The starting design was a 67-residue minibinder that laid two helices against a tyrosine-specific protein phosphatase domain-containing protein from Bacteroidales incertae sedis.

Target sequence: MMVQIHTLSVADFKHTMRNNDLYDSTIESMPELAVISIGNSFDDFDPDDIFSNGPSSRWFALRHRNVLNMTFDDITSPEKWQLLSQFGNSGHSDDSSGNASAEKDYVLFDHGMAREIADFVDANHEARTWIVHCSAGISRSGAVSRWLKDWLKFKYGIDAVNVDGKYAIPNSHVLSELNRMFY

Starting binder: GGKVKRTKAQKIEQLIYLRRMFKRSLKANLRVYKYLQKVSHELADRMFKIIIKDTKNFIMSVEYILE

The two are predicted to dock like this:
Amino acid sequence: MMVQIHTLSVADFKHTMRNNDLYDSTIESMPELAVISIGNSFDDFDPDDIFSNGPSSRWFALRHRNVLNMTFDDITSPEKWQLLSQFGNSGHSDDSSGNASAEKDYVLFDHGMAREIADFVDANHEARTWIVHCSAGISRSGAVSRWLKDWLKFKYGIDAVNVDGKYAIPNSHVLSELNRMFY
Amino acid sequence: GGKVKRTKAQKIEQLIYLRRMFKRSLKANLRVYKYLQKVSHELADRMFKIIIKDTKNFIMSVEYILE
């Protein structure tokens, strides 16, 4: 039987959770389902908005064996992150209109986060349905979903399919860090 | 296996988010680029290449959503 991987935007994720009655109170009764919820390091929308995907707007607020809450931003390279961290406020005093500059607080995906994901997948490798989401459902979740398919096959001989068709544009840094787990 | 078709409303939601994040990212990147032009042509050139790559990725993401 093919394991299913769903790669969702946060809006699609919230719609799916609501439509299937999946909340803190119900999710653990469904051990065949595993969720990797990728949030931003910052609050980018009103907490009541379906687009909200920051620390104050997590769908699953409680700990669950089959839910992993991760926080990291869509940064494609350590060089970009380094330049933004070092120079992100340079010249900011000349542009007081940039009050909402949160780029200096971006969280880069690292090897520790890759290990957290791998450990979670290992603990839940018998799940038949995986839901992986980020904000847009393209880059961060695309990288995790692509790696997840390969990891399940490599470590457990489990065949999985991405039901959304394709992994559009995986975040190359996230995918690279995850792929280091194979070595 | 066919592709799960996103509704028009779902596509609009994704596009609103991508536009917001790209605008935020571009503003920050251009601020850094402007500063680096004053202090290091080499770092400014690196930042310019990052801005181009980010713009290409944004365009590809929009095209994916509209597909």

The binder's first helix ran from target Asp12 and Phe51, past the loop holding Ser135 and Ala136, to Phe87. Its second helix returned along target Phe87, Leu83, Lys80 and Glu79 and finished near Ile138, Ala168 and Ile169. Both ends of the binder lay close to target Lys166.

Every structure and binding outcome here was computed, and none was measured. Each step made one swap in the template, meaning the best design up to that point.

## Step 1: R24K

R24K, in the first helix, left predicted affinity about the same and was not kept. Binder Arg24 had rested against target Phe42, whereas lysine formed a salt bridge with target Asp44. Elsewhere, binder Glu67 lost its bridge to target Lys166. The gains and losses may have balanced.

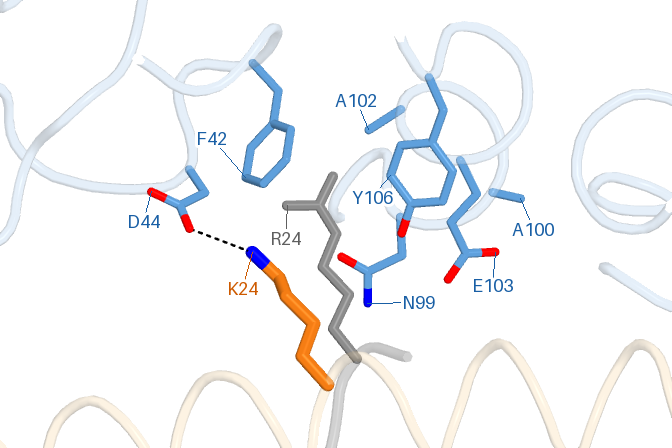
R24K, with the old side chain in gray, the new one in orange and target residues, including Phe42 and Asp44, in blue. The close-ups each come from a single predicted structure, whose polar contacts are dashed; a bond that most other predictions lack is treated as absent in the text.

## Step 2: G1M

With G1M at the amino terminus, the design ranked about level, and the template stayed as it was. Neither glycine nor methionine held a lasting contact with the target, so the added side chain apparently had nothing to grip. Distant new packing between binder Tyr35 and target Gly91 brought no evident benefit.

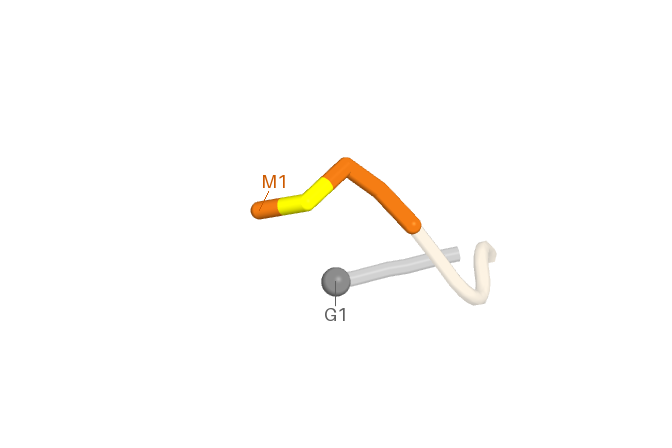
G1M, with the old binder laid onto the new pose and no target residue near enough to draw.

## Step 3: L36S

L36S was predicted to destabilize the complex severely and was dropped. Binder Leu36, late in the first helix, had joined its neighbors Val32, Tyr35 and Leu43 around the ring of target Phe87. The serine variant could not be placed reliably on the target. A small polar side chain probably left a gap in this hydrophobic cluster.

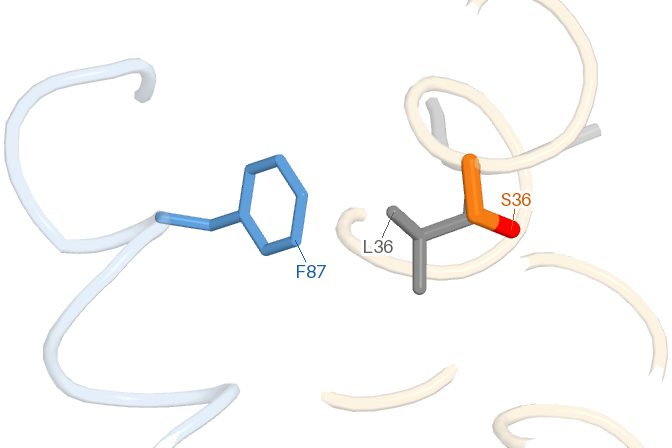
L36S beside target Phe87.

## Step 4: I16M

I16M, in the first helix, gave a better predicted binder and became the template. Binder Ile16 had leaned on target Phe51, yet methionine made no consistent target contact in this model. A close approach between the like charges of binder Glu13 and target Asp12 also disappeared. That may have helped, but the contacts did not clearly explain the gain.

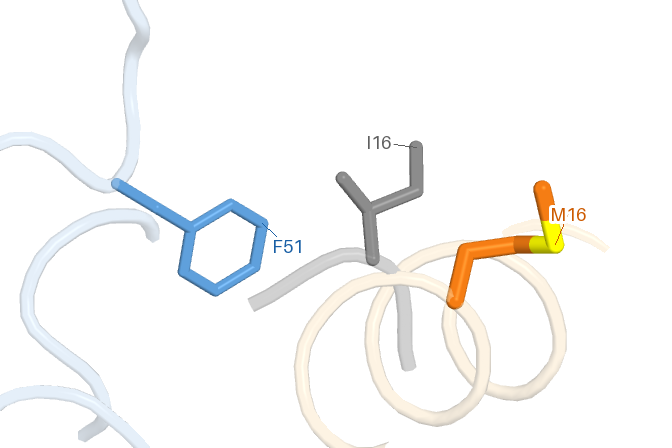
I16M beside target Phe51.

## Step 5: M47R

Predicted affinity decreased sharply with M47R, and the swap was discarded. From the second helix, binder Met47 had lain against target Leu83, while the arginine variant yielded no trustworthy binding pose. Arginine likely forced a charge into a greasy contact, where shedding water is costly, and nearby target Lys80 may have added repulsion.

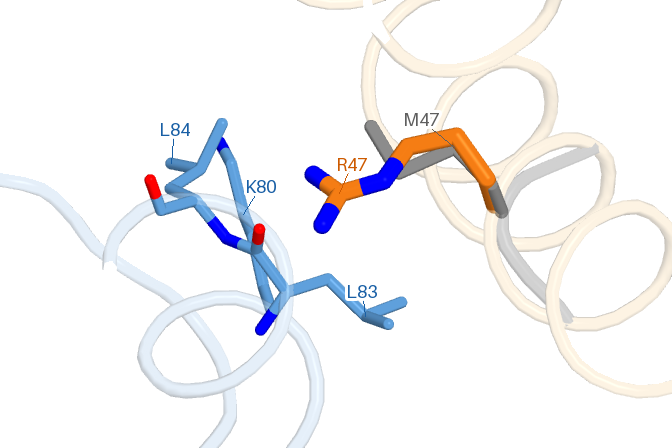
M47R laid onto the earlier design's pose, with target Lys80, Leu83 and Leu84.

## Step 6: Q14E

The first-helix swap Q14E ranked far worse than the template. Binder Gln14 had hydrogen-bonded to the backbone of target Ala136, and with glutamate the binder's placement became uncertain. The two side chains are nearly the same shape, but glutamate is charged and lacks the amide's hydrogen-bond donor. Either losing that donor or bringing an acid near target Asp12 could have caused the drop.

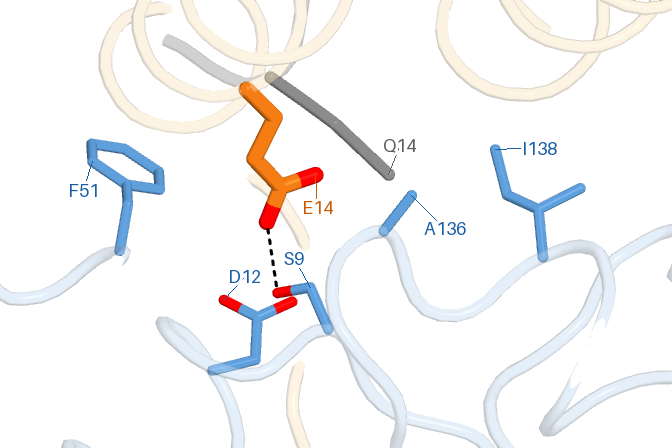
Q14E among target Ser9, Asp12, Phe51, Ala136 and Ile138.

## Step 7: L43F

L43F, in the second helix, made a poorer predicted binder and was set aside. Binder Leu43 had touched target Phe87, and phenylalanine reached target Leu83 as well. However, binder Arg6 lost its salt bridge to target Asp12, and binder Arg46 stopped packing against target Glu79. The rigid ring may have fitted less comfortably than leucine despite its wider reach.

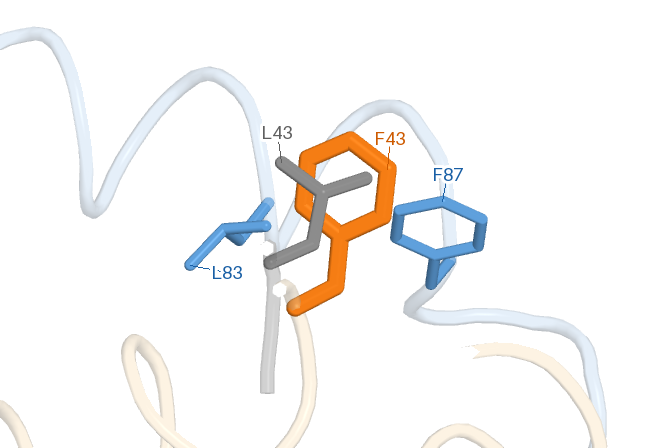
L43F with target Leu83 and Phe87.

## Step 8: E67Q

E67Q, at the carboxyl terminus, had little effect on predicted affinity, so the template kept glutamate. The salt bridge from binder Glu67 to target Lys166 vanished, and glutamine found no regular partner. Charge pairs at a mobile chain end often contribute little because water competes for them, which may have been the case here.

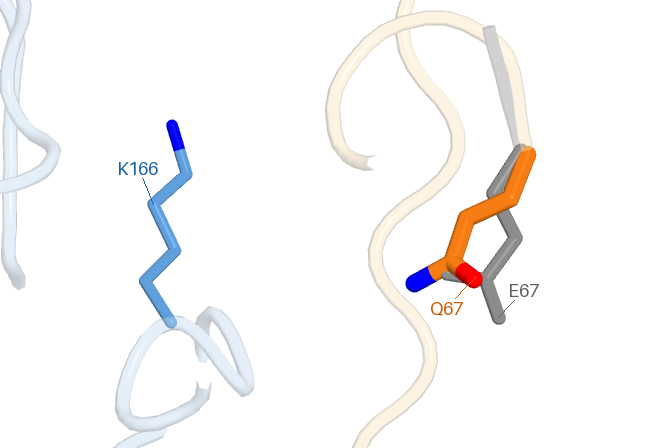
E67Q near target Lys166.

## Step 9: Y35F

Y35F was predicted neither to stabilize nor to destabilize the complex appreciably, and it was not adopted. Like binder Tyr35, phenylalanine sat against target Phe87 and Ser90, suggesting that the ring did the work and the hydroxyl was dispensable. Binder Arg31 gained a salt bridge to target Asp95 without lifting the ranking.

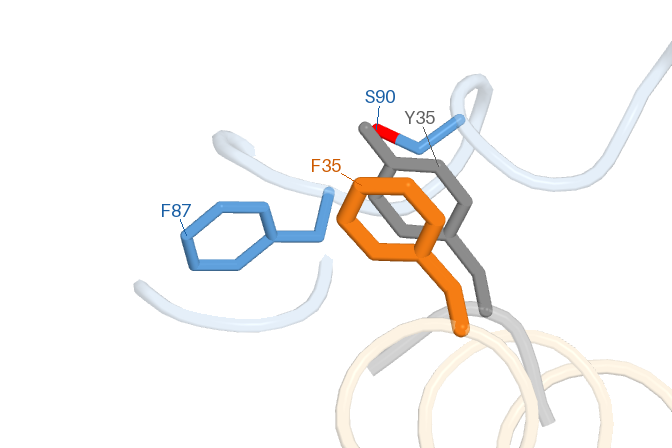
Y35F with target Phe87 and Ser90.

## Step 10: L43Y

The L43Y variant ranked worse, and leucine stayed. Tyrosine extended the contact from target Phe87 to Leu83, as phenylalanine had, and binder Arg46 again lost its packing on target Glu79. Since both aromatic swaps fared poorly, their shared bulk and flat shape were a likelier cause than the hydroxyl.

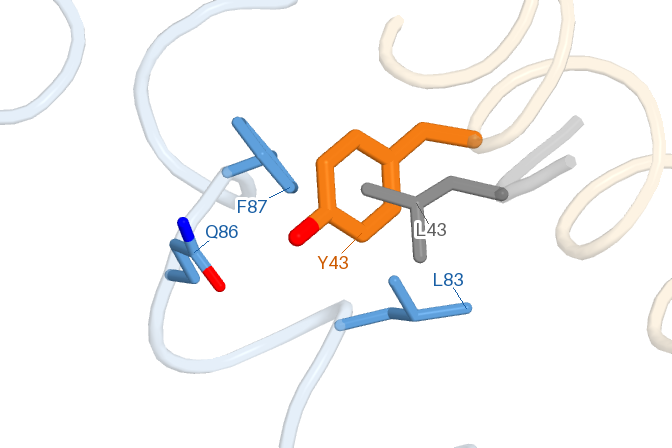
L43Y with target Leu83, Gln86 and Phe87.

## Step 11: T55I

T55I decreased predicted affinity and was not carried forward. Neither threonine nor isoleucine at this second-helix position engaged the target consistently, although packing between binder Arg46 and target Glu79 was lost once more. The contacts offered no clear cause; an effect on how the binder's own helices fitted together was one possibility.

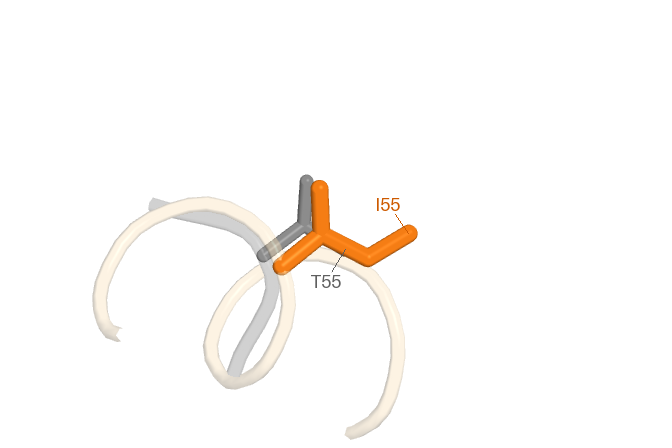
T55I, with no target residue close enough to be shown.

## Step 12: Y17L

Y17L was predicted to stabilize the complex greatly, and it joined I16M in the template. Binder Tyr17, in the first helix, had contacted target Phe51, Ser135 and Ala136 and hydrogen-bonded to Ser135. Leucine gave up that bond and the Ala136 contact, stayed against Phe51 and Ser135, and reached target Val10. A compact aliphatic side chain seemed to suit the hydrophobic surface of Val10 and Phe51 better.

The binder's amino-terminal loop also gained a hold: Val4 packed against target Val163 and made a backbone-to-backbone hydrogen bond with it, while Arg6 formed a salt bridge with target Asp164. Packing between binder Arg46 and target Glu79 disappeared here too, making its loss a weak explanation for the earlier setbacks.

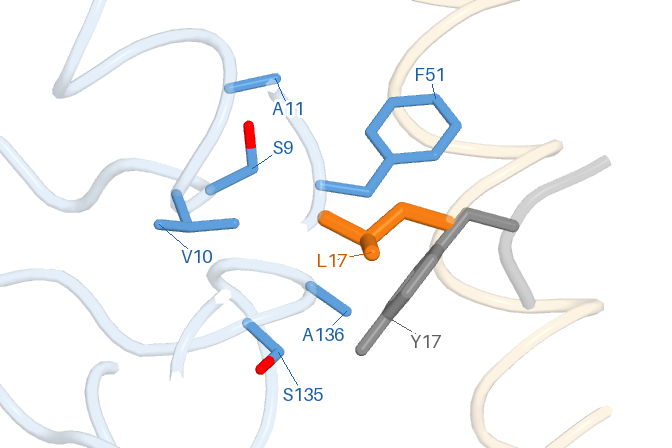
Y17L among target residues including Val10, Phe51, Ser135 and Ala136.

## Step 13: E13S

E13S produced a poorer predicted binder, leaving the template unchanged. Although close to the like charge of target Asp12, binder Glu13 had packed against target Ala11 and Phe51 and hydrogen-bonded to His15. Serine only grazed Ala11 and Phe51, and binder Leu18 came away from target Ala136. New packing of binder Gln10 on target Asp12 and binder Arg20 on target Phe45 did not compensate. Glutamate's reach was apparently worth more than relief from repulsion.

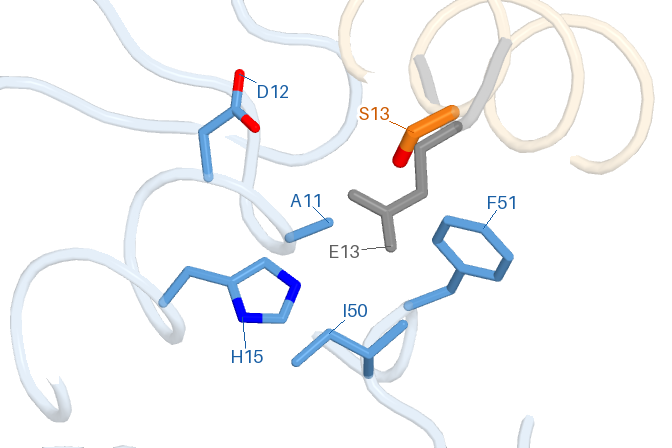
E13S with target Ala11, Asp12, His15, Ile50 and Phe51.

## Step 14: M21Q

Predicted affinity held roughly steady with M21Q, which was not retained. Midway along the first helix, binder Met21 had rested on target Ser135, and glutamine instead hydrogen-bonded to target Asp74. The apparently even trade suggested that this position could accept a polar side chain.

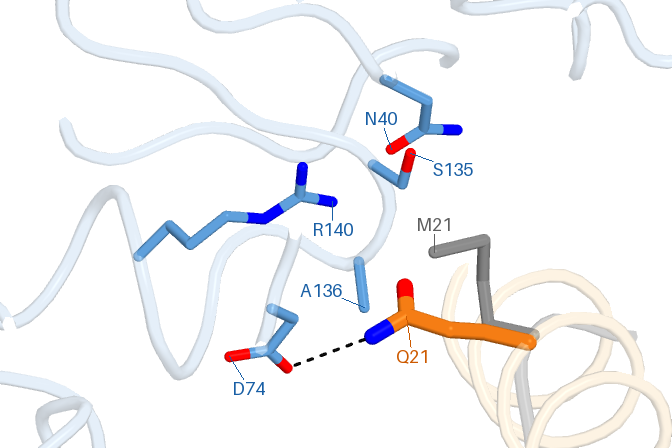
M21Q with target Asn40, Asp74, Ser135, Ala136 and Arg140.

## Step 15: M21D

M21D increased predicted affinity and entered the template. Where methionine had simply touched target Ser135, aspartate hydrogen-bonded to it. Neighboring binder Arg20 exchanged a salt bridge with target Asp49 for a hydrogen bond to the backbone of target Phe51.

Target Ser135 and Arg140 lay in the motif that typically binds phosphate in this enzyme family. A short, negatively charged side chain may therefore have suited the site better than the longer, neutral methionine or glutamine, although no salt bridge to Arg140 was seen.

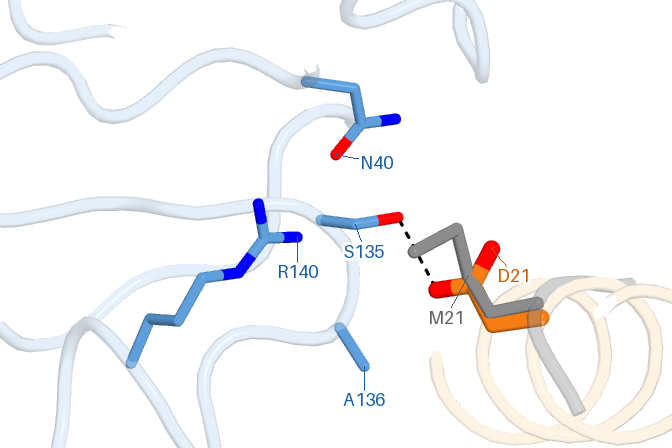
M21D with target Asn40, Ser135, Ala136 and Arg140.

## Step 16: Y64F

Y64F, near the end of the second helix, ranked about the same, and tyrosine remained. Both rings contacted target Lys166 and Ala168, but phenylalanine traded target Ile138 for Tyr167. As at binder position 35, the hydroxyl seemed to matter little.

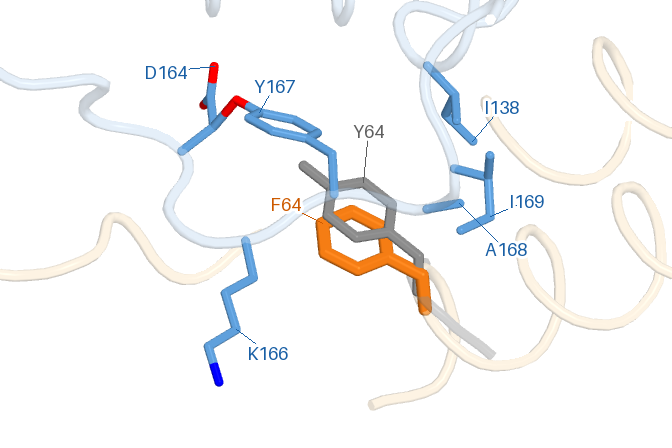
Y64F among target residues including Ile138, Lys166, Tyr167 and Ala168.

## Step 17: E67Q

Repeated on the current template, E67Q again gave a comparable predicted binder and was not kept. Binder Glu67 had still been paired with target Lys166, and glutamine put no lasting contact in its place. The same result in two backgrounds strengthened the inference that this salt bridge was dispensable.

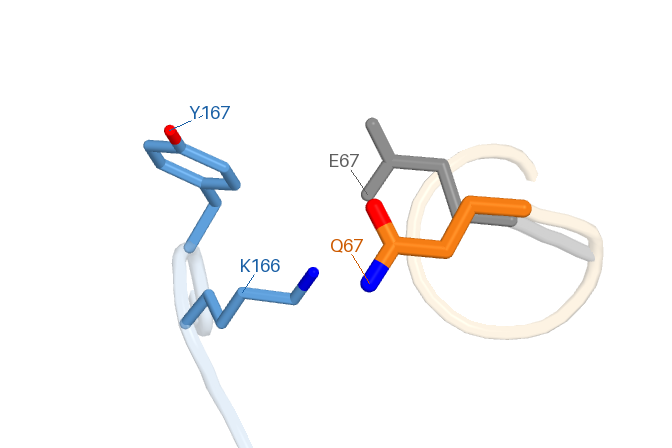
E67Q near target Lys166 and Tyr167.

## The best design and what the target wants

The best design was the template from step 15, carrying I16M, Y17L and M21D. It ranked far better than the start, and its interface was predicted with confidence.

Final binder: GGKVKRTKAQKIEQLMLLRRDFKRSLKANLRVYKYLQKVSHELADRMFKIIIKDTKNFIMSVEYILE

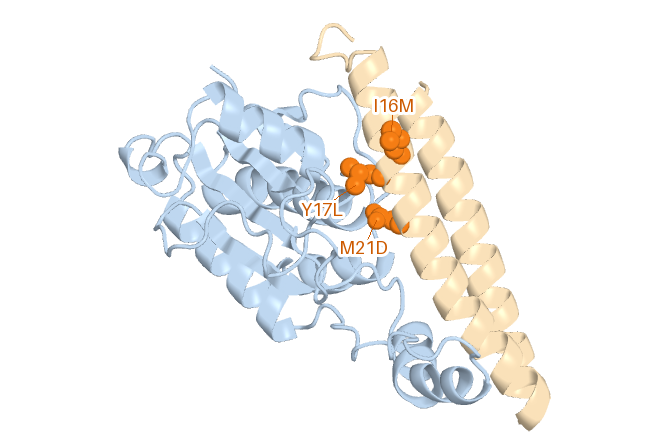
The whole final complex, with the target in pale blue, the binder in pale orange and the side chains changed by I16M, Y17L and M21D as orange spheres.

Around target Val10, Phe51, Ser135 and Ala136, the predictions favored compact packing beside well-placed polar groups. On the binder, that meant leucine over tyrosine at 17, which gave the largest gain, a neutral amide at 14 and aspartate at 21. They also preferred glutamate to serine at 13 and, for less clear reasons, methionine at 16, which did touch target Phe51 in the final model.

Around target Leu83 and Phe87, they favored the nonpolar, nonaromatic side chains of binder Leu36, Leu43 and Met47. Binder positions 1, 24, 35, 64 and 67 tolerated the swaps tried, though most of those were conservative. The changes to avoid, by these predictions, were above all an acid at 14, a small polar residue at 36 and a positive charge at 47, followed by aromatic rings at 43, serine at 13 and isoleucine at 55.